A minibinder against a Mycobacterium prevent-host-death family protein

The binder covers a helical surface of a prevent-host-death family protein from Mycobacterium. A hydrophobic patch of leucines and valines lies beside a more polar stretch of serine, histidine and threonine, with glutamates nearby.

Target sequence: MRRRDAEDLVLITASRAAQQREAASATSRLFVAMMQHGRGARDLVTEALPDAFPWVAFLSQEEVHEFVDELVATMRAADSIDNPVPVAQVIESWRHTAEVLADPELAAVLAAPSDGDYGRVPPPE

Starting binder, 66 residues: ELEKIANKIEELAEKLEKKGMGKEEMMEILKEWLDEEAPDEDDEEYAKYMKLIRYAVSKYFRKKRR

Predicted complex (target, then binder):
């Protein structure tokens, strides 16, 4: 069995890296503008979100709203400093949540989200 | 078992977050802990534990950023 040695690496030229950043920045600015100015844009994005991120199907409606809000806020902040990494981190963070919720065994271990009744038993210590 | 490992991961993640550890440091420490705690786990069980680690780190990272 092989051991993990190192993280995956990608080698690209500086000019190609700059082109990728410019494309991401333009896409983020357009998306943020649509969310701020489009009437009904949040509802439309929420309905279309599974096409871009199929794993959101495992999130609750409340979690999807939190994801969208965080994504928009993070895109705005990331573009202001010309750094898209935080946007990728937000997406990755929510994908990790969805991965756990998609597994019934793991979801049960972590307890259900917050619409329980008074008879719900918390995890023991 | 899975529940005991999950509870320990949550406890460790909380301790590391309180010490001001960054997301990547928390991942590394928790992964090293898991490798020592469960060295003989098969690939399927290891993958489940890694999902729980990533979930815990992501959850505490989100709360800390707020």
């Amino acid at each position: 069995m092989r051991r993990r040695d190192a993280e995956d690496l990608v080698l690209i030229t500086a000019s190609r890296a700059a082109q990728q950043r410019e494309a991401a920045s333009a896409t983020s600015r357009l998306f943020v503008a649509m969310m701020q100015h489009g009437r009904g844009a949040r509802d439309l994005v929420t309905e279309a979100l599974p096409d871009a991120f199929p794993w959101v199907a495992f999130l609750s409606q409340e979690e999807v709203h939190e994801f969208v809000d965080e994504l928009v806020a993070t895109m705005r902040a990331a573009d202001s400093i010309d750094n898209p990494v935080p946007v990728a981190q937000v997406i990755e963070s929510w994908r990790h949540t969805a991965e756990v919720l998609a597994d019934p065994e793991l979801a049960a271990v972590l307890a259900a989200p917050s619409d329980g009744d008074y008879g719900r038993v918390p995890p023991p210590e | 078992e899975l529940e005991k490992i999950a509870n320990k991961i949550e406890e460790l993640a909380e301790k590391l977050e309180k010490k001001g550890m960054g997301k990547e440091e928390m991942m590394e420490i928790l992964k090293e802990w898991l490798d020592e705690e469960a060295p003989d786990e098969d690939d399927e069980e290891y993958a489940k534990y890694m999902k729980l680690i990533r979930y815990a780190v992501s959850k505490y990272f989100r709360k800390k950023r707020r």

Every structure and effect on binding here is computed, not measured.

Initially, binder L2, L52 and Y55 cover the hydrophobic patch of target V100, L106, V109 and L110. Binder S58 and R62 hydrogen-bond to the polar stretch, while K48, R54 and R65 pair with target glutamates. Each step modifies the parent sequence, meaning the best design so far.

Step 1. For the L2I+E3F+A6S variant, binding probably persists about unchanged. In the parent's first helix, L2 rests against target E105, L106 and V109, while E3 and A6 only graze V109. The variant cannot be placed reliably, so its contacts are unknown. The parent sequence stays.

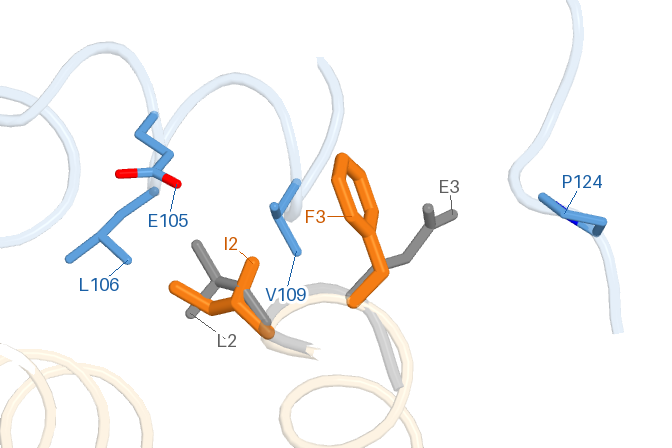
L2I and E3F overlaid on the earlier pose near target E105, L106 and V109, with old side chains gray, new ones orange and target residues blue. Each close-up shows one of several predicted models, with close polar atoms joined by dashes; the discussion ignores those that don't recur across predictions.

Step 2. The binder bearing K51L+R54L+R62I is predicted to engage the target less tightly than the parent sequence does. Its pose is uncertain, but aliphatic side chains cannot reproduce R54's salt bridge to target E99 or R62's hydrogen bonds to target S93 and T97. Those losses plausibly outweigh anything leucine offers at position 51, beside target L106. The substitutions are dropped.

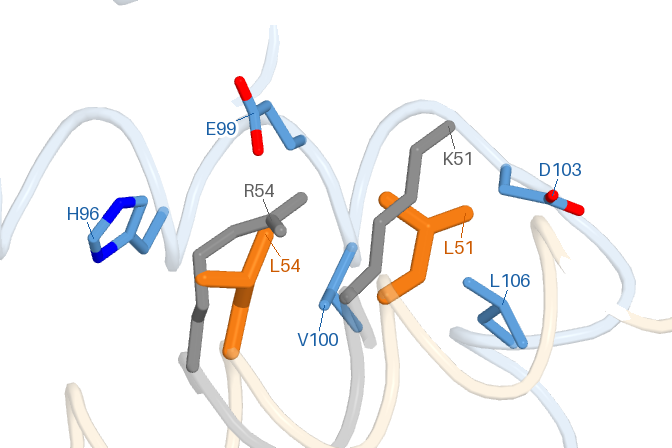
K51L and R54L overlaid on the earlier pose near target H96, E99 and L106.

Step 3. Computed for K48F+R62K+R65Y: weaker binding to the target. No dependable pose emerges. The aromatic rings lack the charges that pair binder K48 with target E105 and binder R65 with target E70, and lysine at 62 offers less hydrogen bonding than arginine. Any of these could contribute, and none is kept.

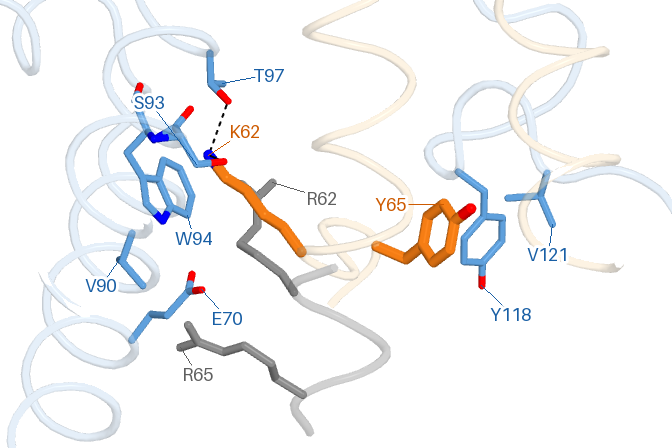
R62K and R65Y with target E70, S93, W94 and T97.

Step 4. G22S+L52F+A56F leaves the design a stronger binder in the prediction. In the third helix, F52 retains leucine's contacts with target L106 and L110 and also reaches V100 and V109. F56 meets target L110, where alanine has no lasting contact. The pose shifts, and loop position 22 stays off the interface. Fuller coverage of the hydrophobic patch is a likely explanation, although no substitution is isolated. This variant becomes the parent sequence.

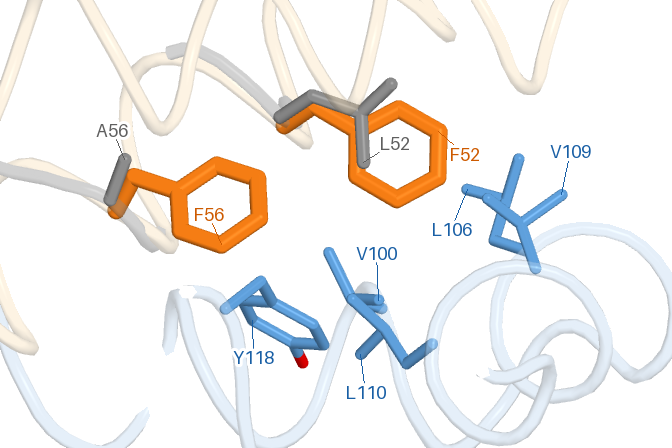
L52F and A56F with target V100, L106, V109 and L110.

Step 5. For the M27L+E41A+F61Q variant, predicted binding improves greatly. Positions 27 in the second helix, 41 in a loop and 61 in the third helix make no persistent target contact before or after, so contacts do not explain the gain. An effect on the binder's own fold is possible. All three substitutions carry forward.

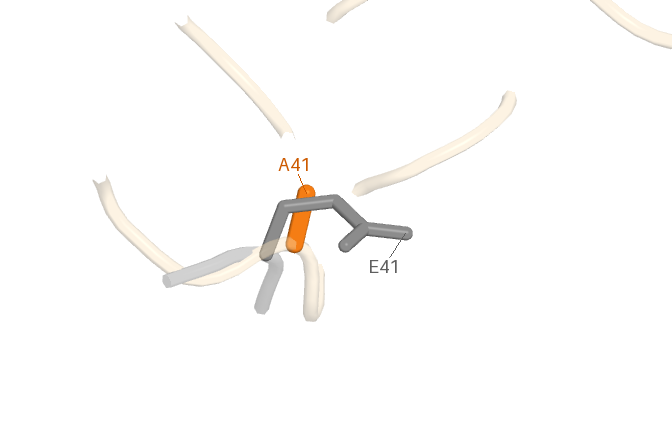
E41A, with no target residue close enough to draw.

Step 6. The binder bearing E3Q+Y46R is expected to engage the target about as tightly as the parent sequence does. Q3 still lies against target V109 and adds a hydrogen bond to its backbone, while position 46 remains outside the interface. The new bond may do little more than replace one to water. The parent sequence stays.

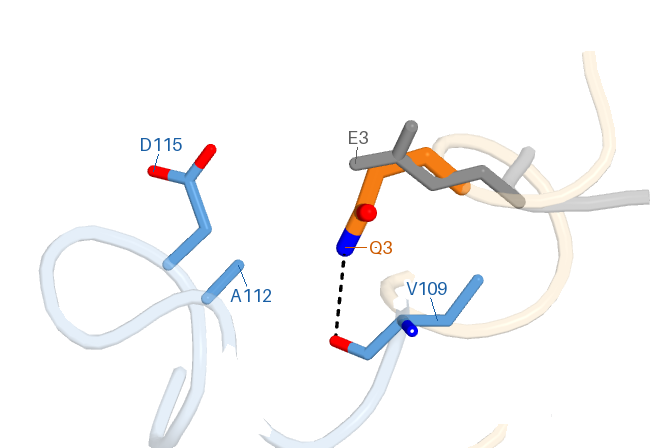
E3Q with target V109, A112 and D115.

Step 7. Computed for L2F+Y55Q+R65D: much weaker binding. The variant's placement is unresolved. Q55 lacks the ring that lies across target T97, V100 and L110, and D65 puts a negative charge where arginine pairs with target E70. Both look unfavorable, and extra bulk at position 2 may also matter. The variant is set aside.

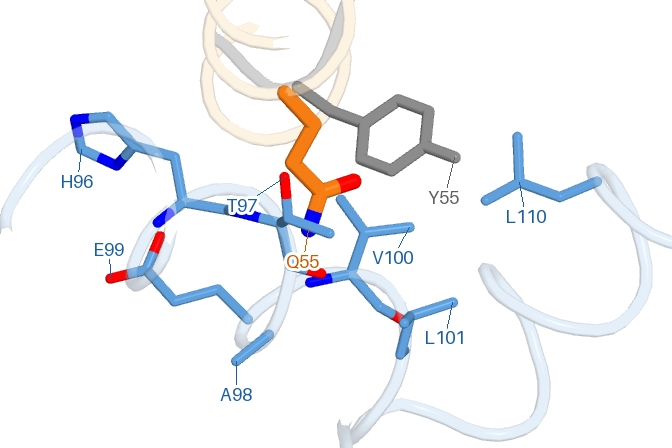
Y55Q overlaid on the earlier pose near target T97, V100 and L110.

Step 8. E3R+R54K+R62K leaves a much weaker binder, as modelled. K54 keeps contact with target H96 but loses the E99 salt bridge. In a shifted pose, K62 pairs with target E70 instead of engaging S93, W94 and T97, and R3 only brushes target A108, V109 and A112. Positive charge alone seems insufficient at 54 and 62, where arginine's reach and branched hydrogen-bonding group may matter. Nothing carries forward.

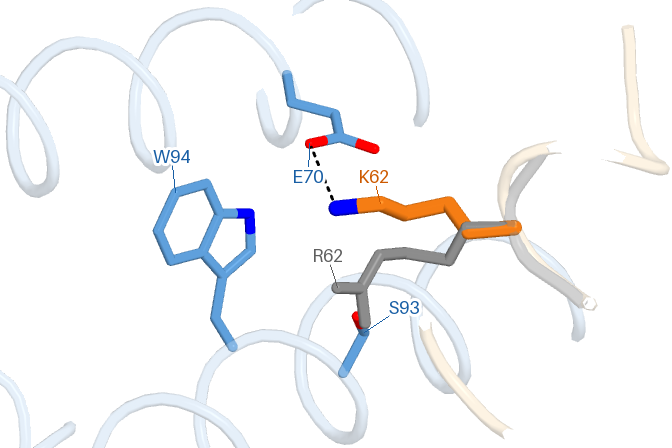
R62K near target E70, S93 and W94, with the old binder overlaid on the new pose.

Step 9. For the K51F+R65W variant, binding probably deteriorates sharply. F51 retains contact with target L106 and also meets E99, an acidic partner poorly suited to a nonpolar ring. W65 gives up the salt bridge to target E70 for a glancing touch, and binder F52 loses target V100. The added bulk apparently cannot compensate, and the parent sequence stands.

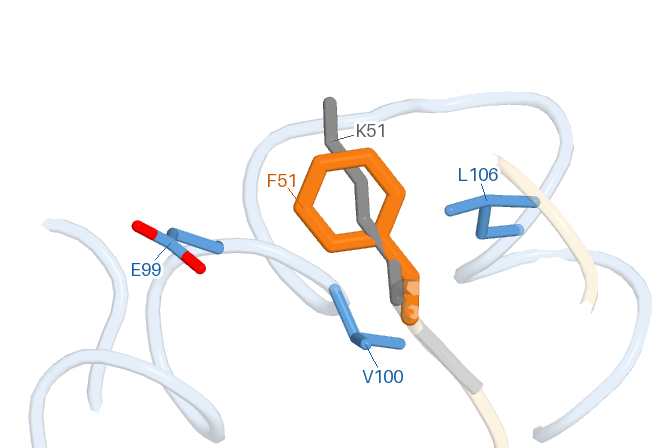
K51F with target E99, V100 and L106.

Step 10. The binder bearing L2M+K48N+K51Y is predicted to hold the target far less tightly than the parent sequence does. All three original side chains touch target L106, and K48 also pairs with target E105. Neutral asparagine cannot keep that salt bridge, but without a trustworthy pose the cause remains open. The substitutions are dropped.

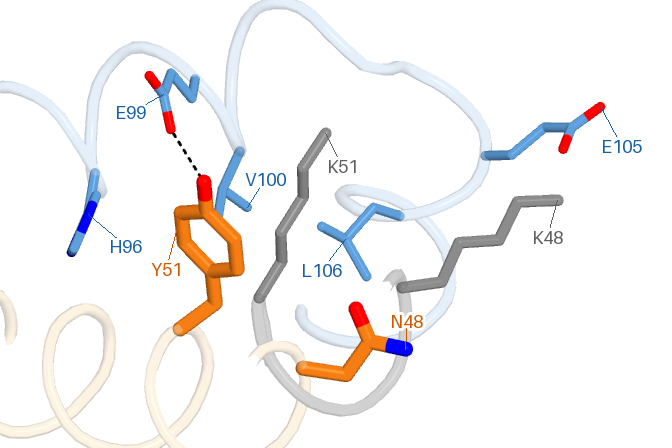
K51Y and K48N with target E99, V100, E105 and L106.

Step 11. Computed for F52M+F56I+R65K: much weaker binding. M52 keeps target L106 and L110 but misses V100 and V109, I56 still meets L110, and K65 scarcely reaches target E70. Binder L2 also loses target L106 and V109, and the parent's salt bridge from binder K23 to target E92 disappears. A new hydrogen bond from binder S58 to target S93 seems too little to offset this widespread loosening. The parent sequence stays.

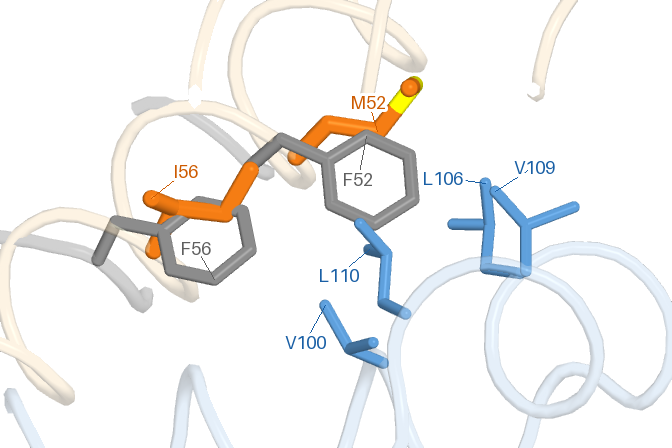
F52M and F56I with target V100, L106, V109 and L110.

Step 12. K48M+Y55M+R62M leaves the binder with much weaker predicted binding. Its position on the target is uncertain. Methionine supplies neither K48's charge, Y55's broad ring nor R62's hydrogen-bond donors, so both polar and hydrophobic contacts plausibly suffer. None of the three is kept.

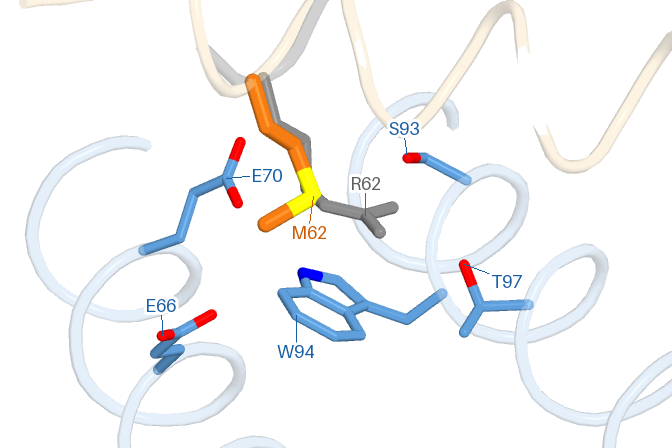
R62M overlaid on the earlier pose near target S93, W94 and T97.

Step 13. For the E3L+F52L+R66K variant, binding probably deteriorates. L52 touches only L106 of the target's hydrophobic patch, L3 skims target V109 and A112, and terminal K66 loses arginine's faint contact with target E66. Binder R62 also loses its hydrogen bond to the backbone of target S93. The cost cannot be assigned to one substitution, and the parent sequence stands.

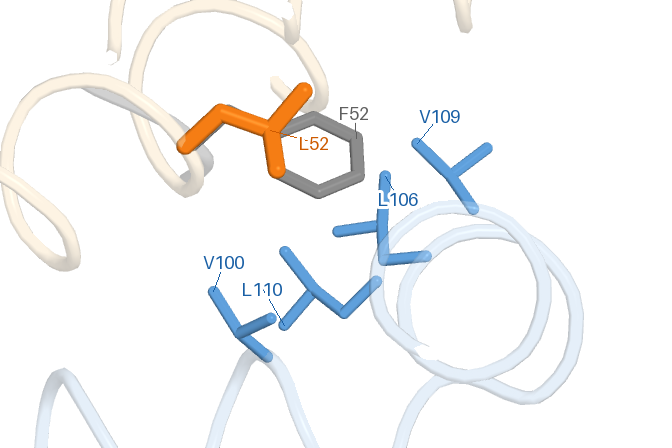
F52L with target V100, L106, V109 and L110.

Step 14. The binder bearing L2M+Q61W is predicted to engage the target more tightly than the parent sequence does. M2 keeps leucine's partners, while W61 lays its large ring against target Q89, V90 and S93, where glutamine has no stable contact. The pose shifts: binder S58 regains its hydrogen bond to target H96, R62 presses against target S93, and R65 hydrogen-bonds to target T74. The wider footprint may explain the gain, though neither substitution is tested alone. Both enter the parent sequence.

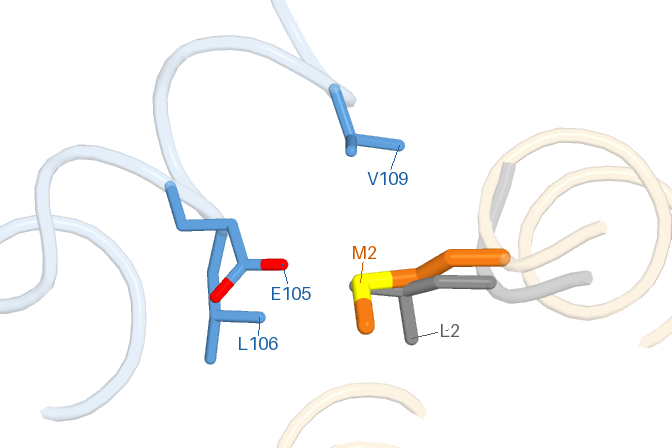
L2M with target E105, L106 and V109.

Step 15. Computed for F52M+R54H+R65K: much weaker binding. M52 loses target V109, and the shorter, mostly neutral H54 keeps target H96 but not the E99 salt bridge. These losses appear to dominate, even though K65 retains target T74 and pairs with E70, and binder K48 gains a salt bridge to target D103. The variant is set aside.

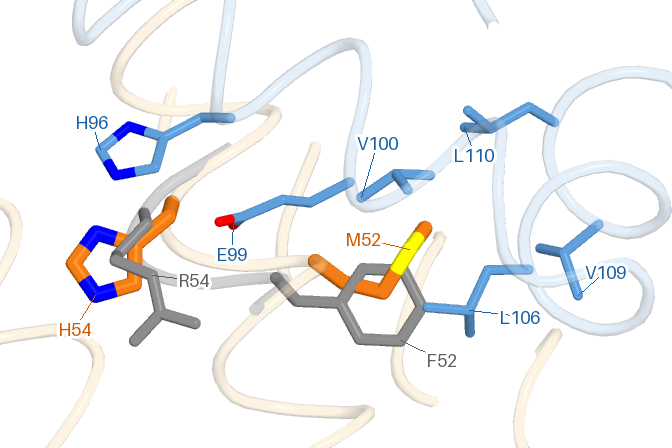
F52M and R54H with target H96, E99, V100, L106, V109 and L110.

Step 16. K23S+F52L leaves a roughly equally good binder in the prediction. S23, in the second helix, loses the salt bridge to target E92, and L52 again touches only target L106, while binder K48 gains a salt bridge to target D103. The contacts do not readily explain this tolerance, but F52 appears dispensable in this background. The parent sequence stays.

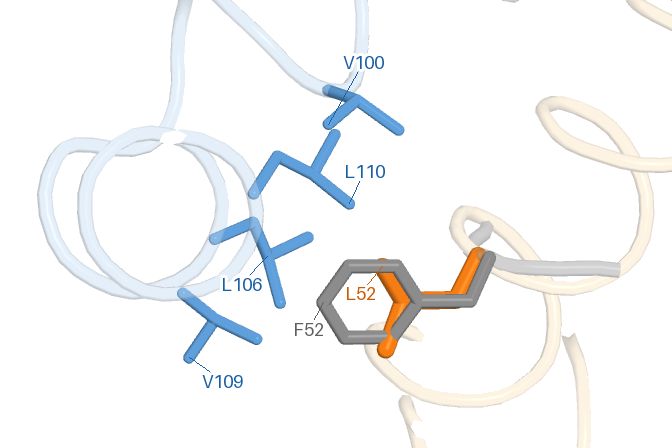
F52L beside target V100, L106, V109 and L110.

The best design comes from step 14. It carries L2M+G22S+M27L+E41A+L52F+A56F+F61W relative to the start and is predicted to bind far more strongly.

Final sequence: EMEKIANKIEELAEKLEKKGMSKEEMLEILKEWLDEEAPDADDEEYAKYMKFIRYFVSKYWRKKRR

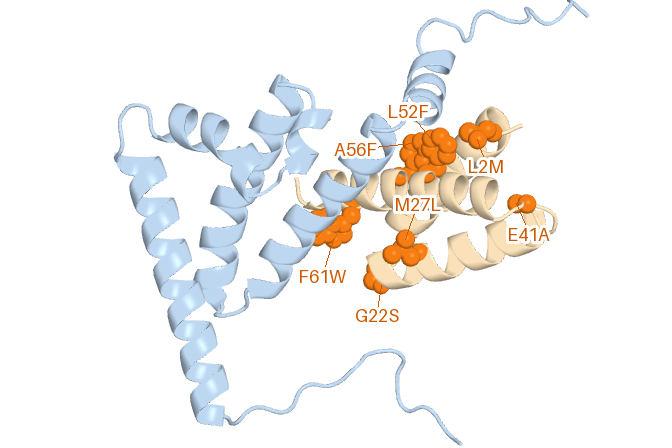
The whole final complex, with the target pale blue, the binder pale orange and side chains that differ from the start as orange spheres.

Against this target, the predictions favor a third helix that combines hydrophobic coverage with well-placed polar groups. Aromatic residues at binder positions 52, 55 and 56, helped by methionine or leucine at 2, cover target V100, L106, V109 and L110, though leucine at 52 is tolerated in one combination. Tryptophan at 61 extends the interface to target Q89 and V90.

On the polar side, the favored designs keep arginine at 54 for target E99, at 62 for target S93 and T97, and at 65 for target E70 or T74, along with lysines at 48 and 51 near target E105 and L106. Every variant that replaces one of these basic residues or Y55 has weaker predicted binding, although always with other substitutions present. The predictions therefore argue against removing those charges, exchanging the three arginines for lysine, or giving up the ring at 55.